Q: How can a small protein grip a surface that mixes aromatic rings, charged side chains and exposed backbone? That is the problem at this site on RNA pyrophosphohydrolase from Gammaproteobacteria.

The target sequence is: MIDQDGFRLNVGIILAHPTGSVLWARRRGEDAWQFPQGGMQSGETPEDTLYRELHEELGIAKHQVFVLAQTAGWLRYRLPKSLIRPRGKKTCVGQKQRWYLLALTDPFTQPDLDATDHPEFDAYQWVSYWYPLGQVIPFKRDVYRQAMMELAPALRWFGPMAC

The starting minibinder, 85 residues long, is: MVEVQNQPKVTIFRFPRDPRRVKEDVVRLLREYLGFSEEDARRIAEEAARLLERYKAFEVRVDGKTYLVFVRPYGNLYQLLVGEQ

The two are predicted to dock like this:
């Protein structure tokens, strides 16, 4: 779903393991790692998109996570001109995203990347919270910084499960 | 004053990490801060204690609302998490 300014409405997901690491996933068929994300469908709220994407991409149900926090508004990035497709459709010039910080309850839950017929990811790692900021493709980095800065206090408040 | 976005709300409590007191402390927190009845608070506390070492959250219905409840270790404390679904 693309708004009147050419931005695709989208939800980003930071999924925390009970021990405090976050899920970092590799796009299928690419050497490109990202937080899970997905476009909003017609009639969805950001929360509807959140739970649909959580299930579709990671095989995780609504009752397996707490929503610890979300960003207060939309965060935007523009695509490089080389990725913009001007022909025959609404031109998508970038994305605008709501970000959610989720926490798994059960430390033994394993994401299922093959939950649907069309998996987005083919690998994942549990990494420290800030690791993705140094790894993400540059045109997303400012949005990642803003989202991660806004959400970090909630992860800190939740805290790692004690050993 | 309609400023708060409607989203699942998570209340997090912390209490002493003493397995023998989990039920009592959970009942007290649910009653005093969330206003649950004694019967509901005891039912929830029993389930939380039973699932404590299995790291399982569970859903309960209280007064027509569904909550996700979870107790987990947190340093020298336990955390009780209660989220309205």
């Amino acid at each position: 779903m693309i708004d009147q300014d050419g931005f695709r409405l989208n939800v980003g997901i930071i999924l925390a393991h009970p021990t405090g690491s976050v899920l970092w996933a590799r796009r299928r068929g690419e050497d490109a790692w990202q937080f899970p994300q997905g476009g909003m469908q017609s009639g969805e709220t950001p929360e509807d998109t959140l739970y649909r994407e959580l299930h579709e991409e990671l095989g995780i149900a609504k009752h397996q996570v707490f929503v610890l926090a979300q960003t207060a508004g939309w965060l935007r990035y523009r695509l490089p001109k080389s990725l913009i497709r001007p022909r025959g459709k609404k031109t998508c010039v970038g994305q605008k995203q709501r970000w959610y910080l989720l926490a798994l309850t059960d430390p033994f839950t394993q994401p299922d990347l093959d939950a649907t017929d069309h998996p987005e990811f083919d690998a994942y790692q549990w990494v420290s919270y800030w690791y993705p900021l140094g790894q993400v493709i540059p045109f997303k980095r400012d949005v990642y910084r803003q989202a991660m800065m806004e959400l970090a206090p909630a992860l800190r408040w939740f805290g790692p499960m004690a050993c | 004053m309609v400023e708060v976005q409607n989203q699942p709300k998570v209340t997090i409590f912390r209490f002493p990490r003493d397995p023998r007191r989990v039920k009592e402390d959970v009942v007290r927190l649910l009653r005093e801060y969330l206003g649950f009845s004694e019967e509901d608070a005891r039912r929830i506390a029993e389930e939380a204690a039973r699932l404590l070492e299995r790291y399982k959250a569970f859903e309960v219905r209280v007064d027509g609302k569904t909550y996700l409840v979870f107790v987990r270790p947190y340093g020298n404390l336990y955390q009780l998490l209660v989220g309205e679904q």

A: It has to cover greasy groups while compensating any polar ones it takes out of water. All structures here are computed, and every statement about binding comes from a predicted assessment of the interface, not a measurement.

Q: Take residues as the binder's unless assigned to the target. How does Arg17→Tyr + Gln79→Leu fare?

A: Loop residue Arg17 has no steady contact, while Gln79, on strand 5, hydrogen-bonds to the backbone of target Phe158. The candidate scores below the start and cannot be placed reliably. Leucine's side chain cannot make that bond, though either mutation could be responsible.

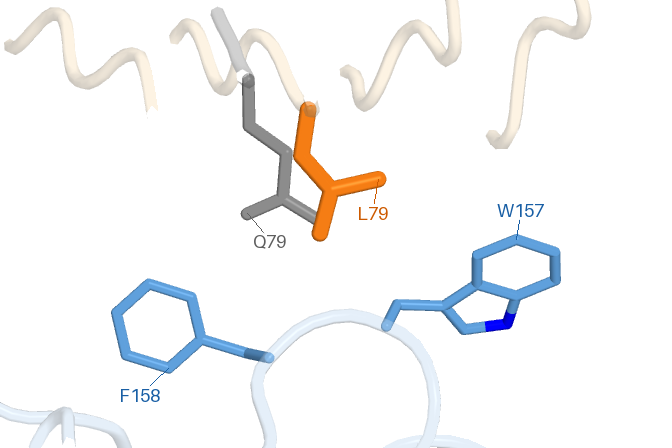
Gln79→Leu is shown with the old side chain gray, the new one orange, and target Trp157 and Phe158 blue. Each close-up shows one of several predicted models, with close polar atoms joined by dashes; the text goes by what most predictions agree on, which may be fewer bonds.

Q: What about Phe70→Tyr + Leu81→Glu?

A: Phe70, on strand 4, rests against target Phe66 and Thr105, and Leu81, on strand 5, against target Phe66 and Phe158. Binding is predicted to be far weaker than at the start, with no dependable pose. Burying a charge among aromatic rings is probably costly, but the added hydroxyl may also matter.

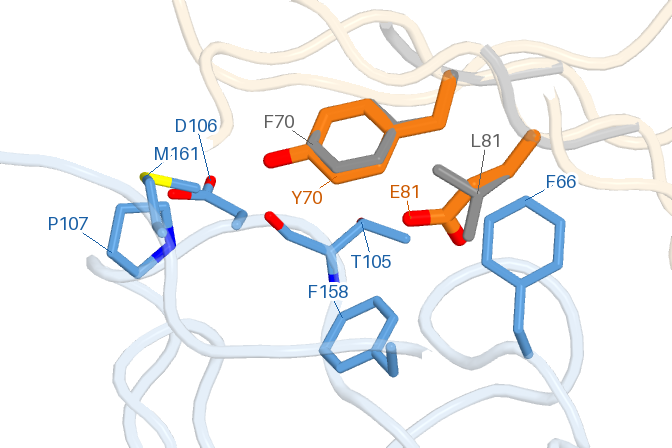
Phe70→Tyr + Leu81→Glu is laid onto the earlier pose, near target Phe66, Thr105 and Phe158.

Q: And Leu68→Val?

A: The binder's Leu68, on strand 4, touches target His63 and Phe66. Valine scores below the start. Its placement is uncertain, so contacts cannot explain the drop.

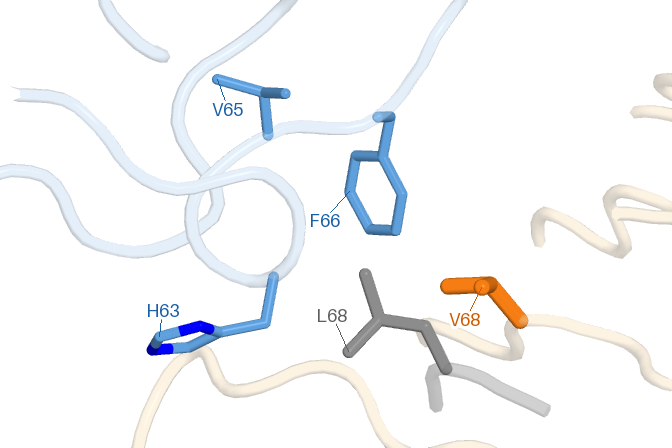
Leu68→Val appears beside target His63, Val65 and Phe66.

Q: What happens with Asn6→Arg + Leu68→Asn?

A: This replaces the same leucine, along with Asn6 on strand 1, which has no regular partner. The candidate scores far above the start and becomes the best design so far. Arg6 only grazes target Trp157, and Asn68 lies against target Phe66. A small polar group may suit position 68, but this pair alone cannot assign the credit.

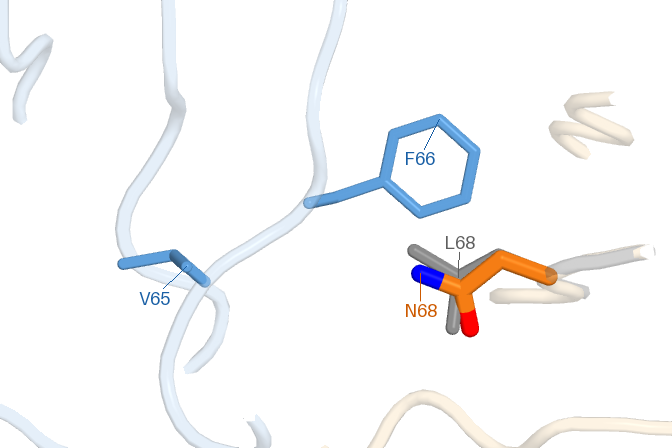
Leu68→Asn is shown near target Val65 and Phe66, with the old binder laid onto the new pose.

Q: With both carried forward, what does Val60→Ala do?

A: Val60, on strand 3, makes no lasting contact with the target. The candidate is predicted to bind more tightly, so alanine is kept. It makes no lasting contact either, but the binder shifts. Glu3 meets target Trp157 and Lys9 reaches target Glu47 and Val67, while Gln7 leaves target Trp157 and Tyr55 leaves target Thr105 and Asp106. The benefit seems indirect, perhaps through packing within the binder.

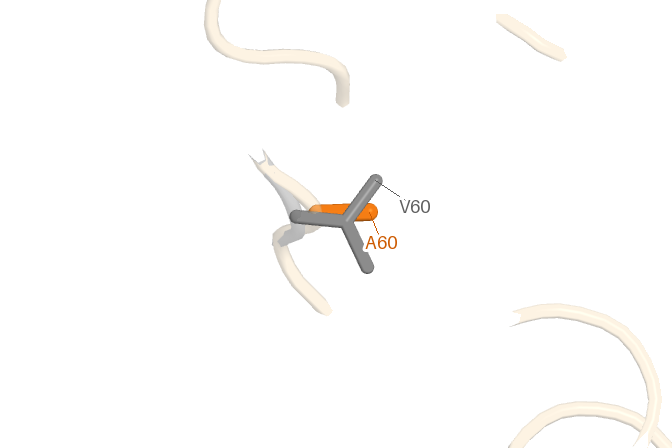
Val60→Ala is shown with the old binder laid onto the new pose and no target residue close enough to draw.

Q: How about Lys9→Gln + Tyr74→Ser?

A: Lys9, in a loop, forms a salt bridge with target Glu47 and touches target Val67. Tyr74, on strand 4, covers target Gly159. This pair scores far below the best design so far. Gln9 keeps only the valine contact, and Ser74 hydrogen-bonds to the backbone of target Pro160. Losing the charge pair, the ring or both could explain it.

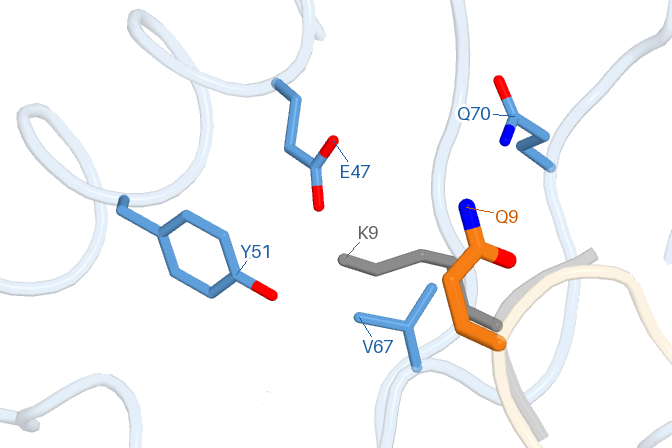
Lys9→Gln appears with target Glu47, Tyr51, Val67 and Gln70.

Q: And Lys9→Arg + Arg72→Ala?

A: Besides that lysine, this changes Arg72 on strand 4, which hydrogen-bonds to the backbone of target Phe158 and Gly159. Predicted binding is far weaker, and no clear pose emerges. Position 9 stays positive, so suspicion falls on alanine's missing donors, though the effects are not separated.

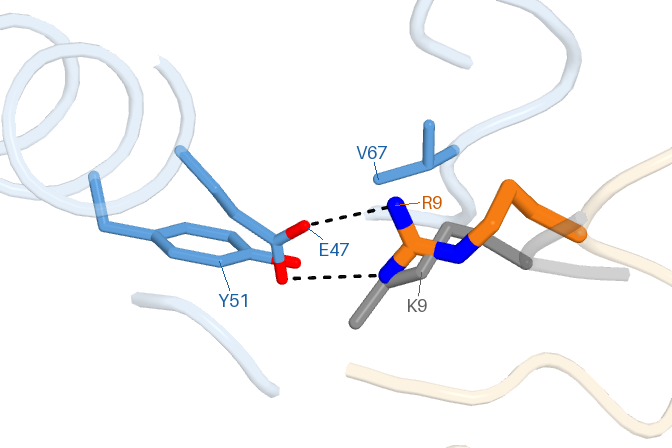
Lys9→Arg is shown near target Glu47, Tyr51 and Val67.

Q: What does Arg14→Glu do?

A: Arg14, on strand 2, lies against target Trp157 and hydrogen-bonds to its backbone. Glutamate scores far below the best design so far, without a reliable pose. Backbone oxygens at the end of this target helix probably welcome a positive donor and repel an acid.

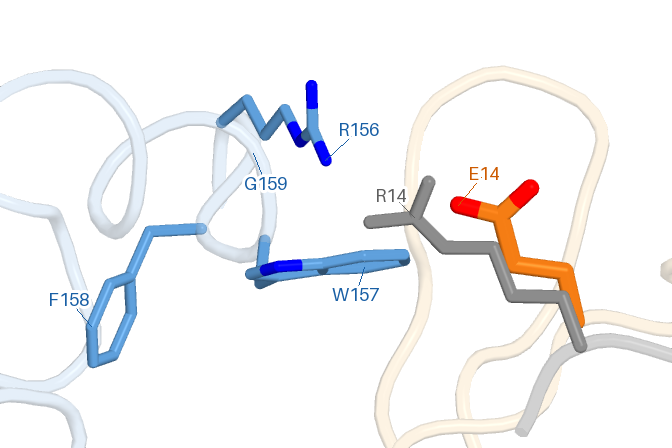
Arg14→Glu appears beside target Arg156, Trp157, Phe158 and Gly159.

Q: What about Arg72→Asn alone?

A: It replaces the arginine bonded to target Phe158 and Gly159, and is predicted to bind far more weakly. Asn72 touches target Met161 instead, and the binder shifts, losing the Lys9 salt bridge. Asparagine is uncharged and seems too short to reach that backbone.

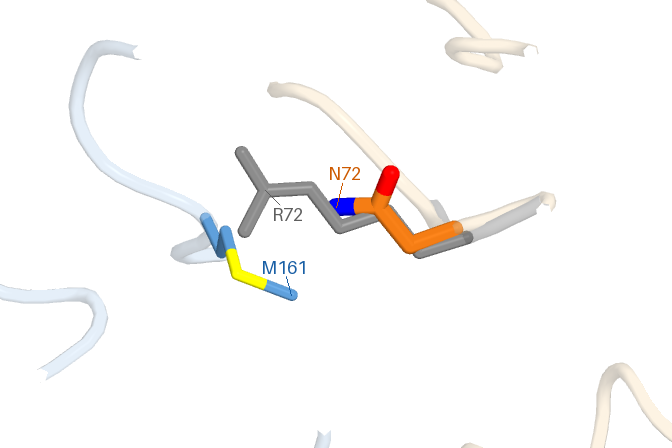
Arg72→Asn is shown near target Met161, with the old binder laid onto the new pose.

Q: And Asn68→Leu?

A: In the best design so far, Asn68 hydrogen-bonds to the backbone of target Lys62 and Val65 while touching target His63 and Phe66. Restoring leucine scores far below that design. It touches both rings but makes neither bond, which suggests that the amide drives much of the earlier paired gain.

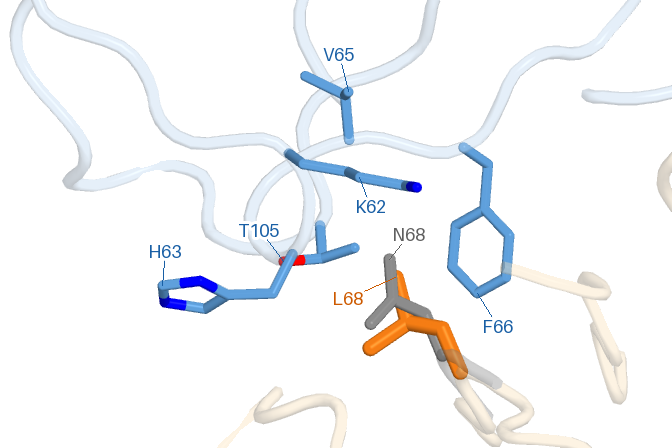
Asn68→Leu appears among target Lys62, His63, Val65 and Phe66.

Q: How does Phe70→Leu fare?

A: Phe70 now leans on target Phe66. Leucine scores above it and joins the best design so far. The contact remains, and Arg72 gains packing against target Phe158. A smaller, flexible hydrophobic side chain may fit the ring more comfortably.

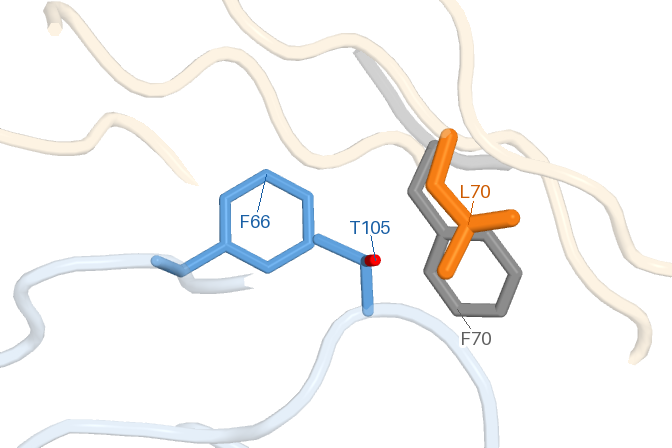
Phe70→Leu is shown with target Phe66 and Thr105.

Q: Then Leu70→Val?

A: This shortens the side chain facing target Phe66, and predicted binding weakens. Valine still touches the ring, but Arg72 loses its backbone bonds. Leucine's reach may help hold the strand in position.

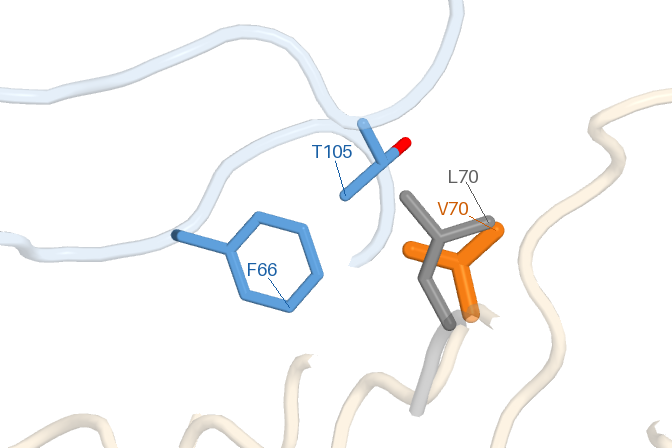
Leu70→Val appears beside target Phe66 and Thr105.

Q: What about Asn68→Val?

A: It removes the amide bonded to target Lys62 and Val65, and scores far below the best design so far. Valine meets target His63 and Phe66, but packing apparently cannot replace those bonds.

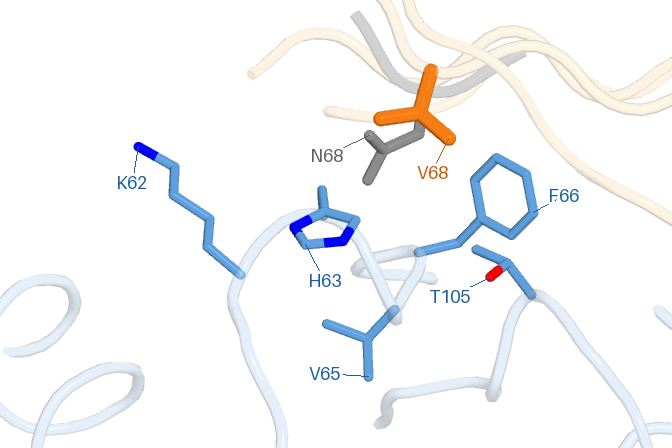
Asn68→Val is shown among target Lys62, His63, Val65 and Phe66.

Q: And Asn68→Tyr?

A: The same backbone-bonding amide gives way to a ring, and the candidate is predicted to bind far more weakly. Tyr68 touches only target Phe66, the pose shifts, and the Lys9 salt bridge goes. Tyrosine is probably too bulky to put its hydroxyl where the amide sits.

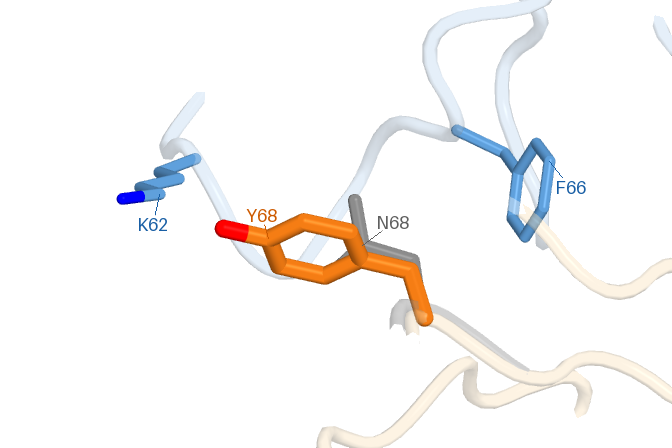
Asn68→Tyr appears near target Lys62 and Phe66, with the old binder laid onto the new pose.

Q: What happens with Val10→Met + Arg72→Lys?

A: Val10, on strand 2, touches the target's Leu68, and Arg72 holds the backbone of target Phe158 and Gly159. The candidate scores about level with the best design so far and is not carried forward. Met10 adds contact with target Phe66, and Lys72 preserves the backbone bonds. Another long, positive donor seems acceptable, although the mutations could offset each other.

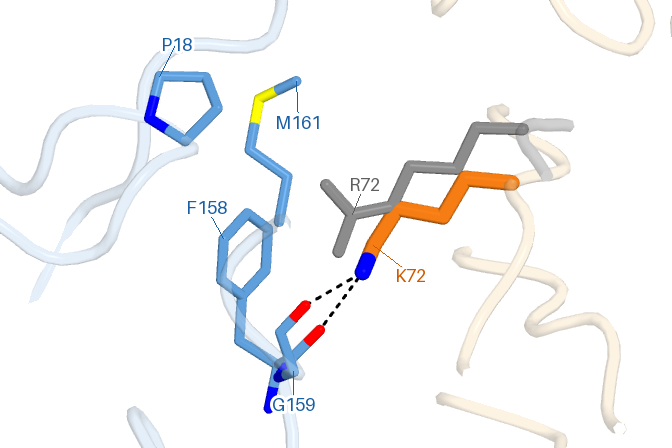
Arg72→Lys is shown with target Pro18, Phe158, Gly159 and Met161.

Q: How about Glu59→His?

A: Glu59, on strand 3, sits against target His63. Histidine scores far below it and finds no steady partner. The acid may offer the target's histidine a favorable polar interaction, though only packing is modelled.

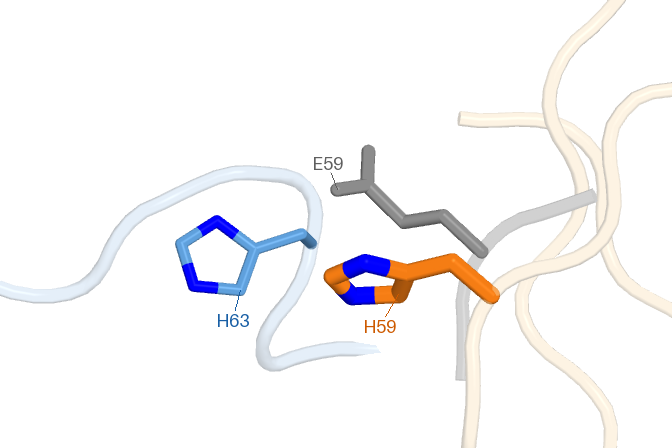
Glu59→His appears beside target His63.

Q: Which design is best overall?

A: The one carrying Asn6→Arg + Val60→Ala + Leu68→Asn + Phe70→Leu. It scores far above the start and has a confidently predicted interface.

Its sequence is: MVEVQRQPKVTIFRFPRDPRRVKEDVVRLLREYLGFSEEDARRIAEEAARLLERYKAFEARVDGKTYNVLVRPYGNLYQLLVGEQ

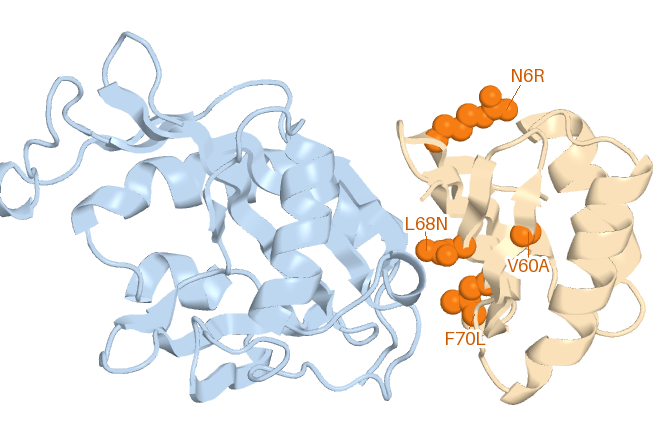
The final complex shows the target in pale blue and the binder in pale orange, with side chains that differ from the start as orange spheres.

Q: What does this target want from a binder?

A: The predictions favor a hydrophobic center flanked by hydrogen bonds to the target's backbone. Leu70 and Leu81 cover target Phe66, with leucine preferred to phenylalanine or valine at 70. On one side, position 68 wants asparagine's compact amide for target Lys62 and Val65, with Glu59 beside target His63. On the other, long positive donors at 14 and 72 engage the backbone from target Trp157 to Gly159. Alanine is favored over valine at 60, apparently indirectly.

Keeping Lys9, Tyr74, Gln79 and Leu81 looks sensible, though the evidence comes from contacts and paired mutations. The predictions argue against hydrophobic or bulky residues at 68, an acid at 14, histidine at 59 and short side chains at 72.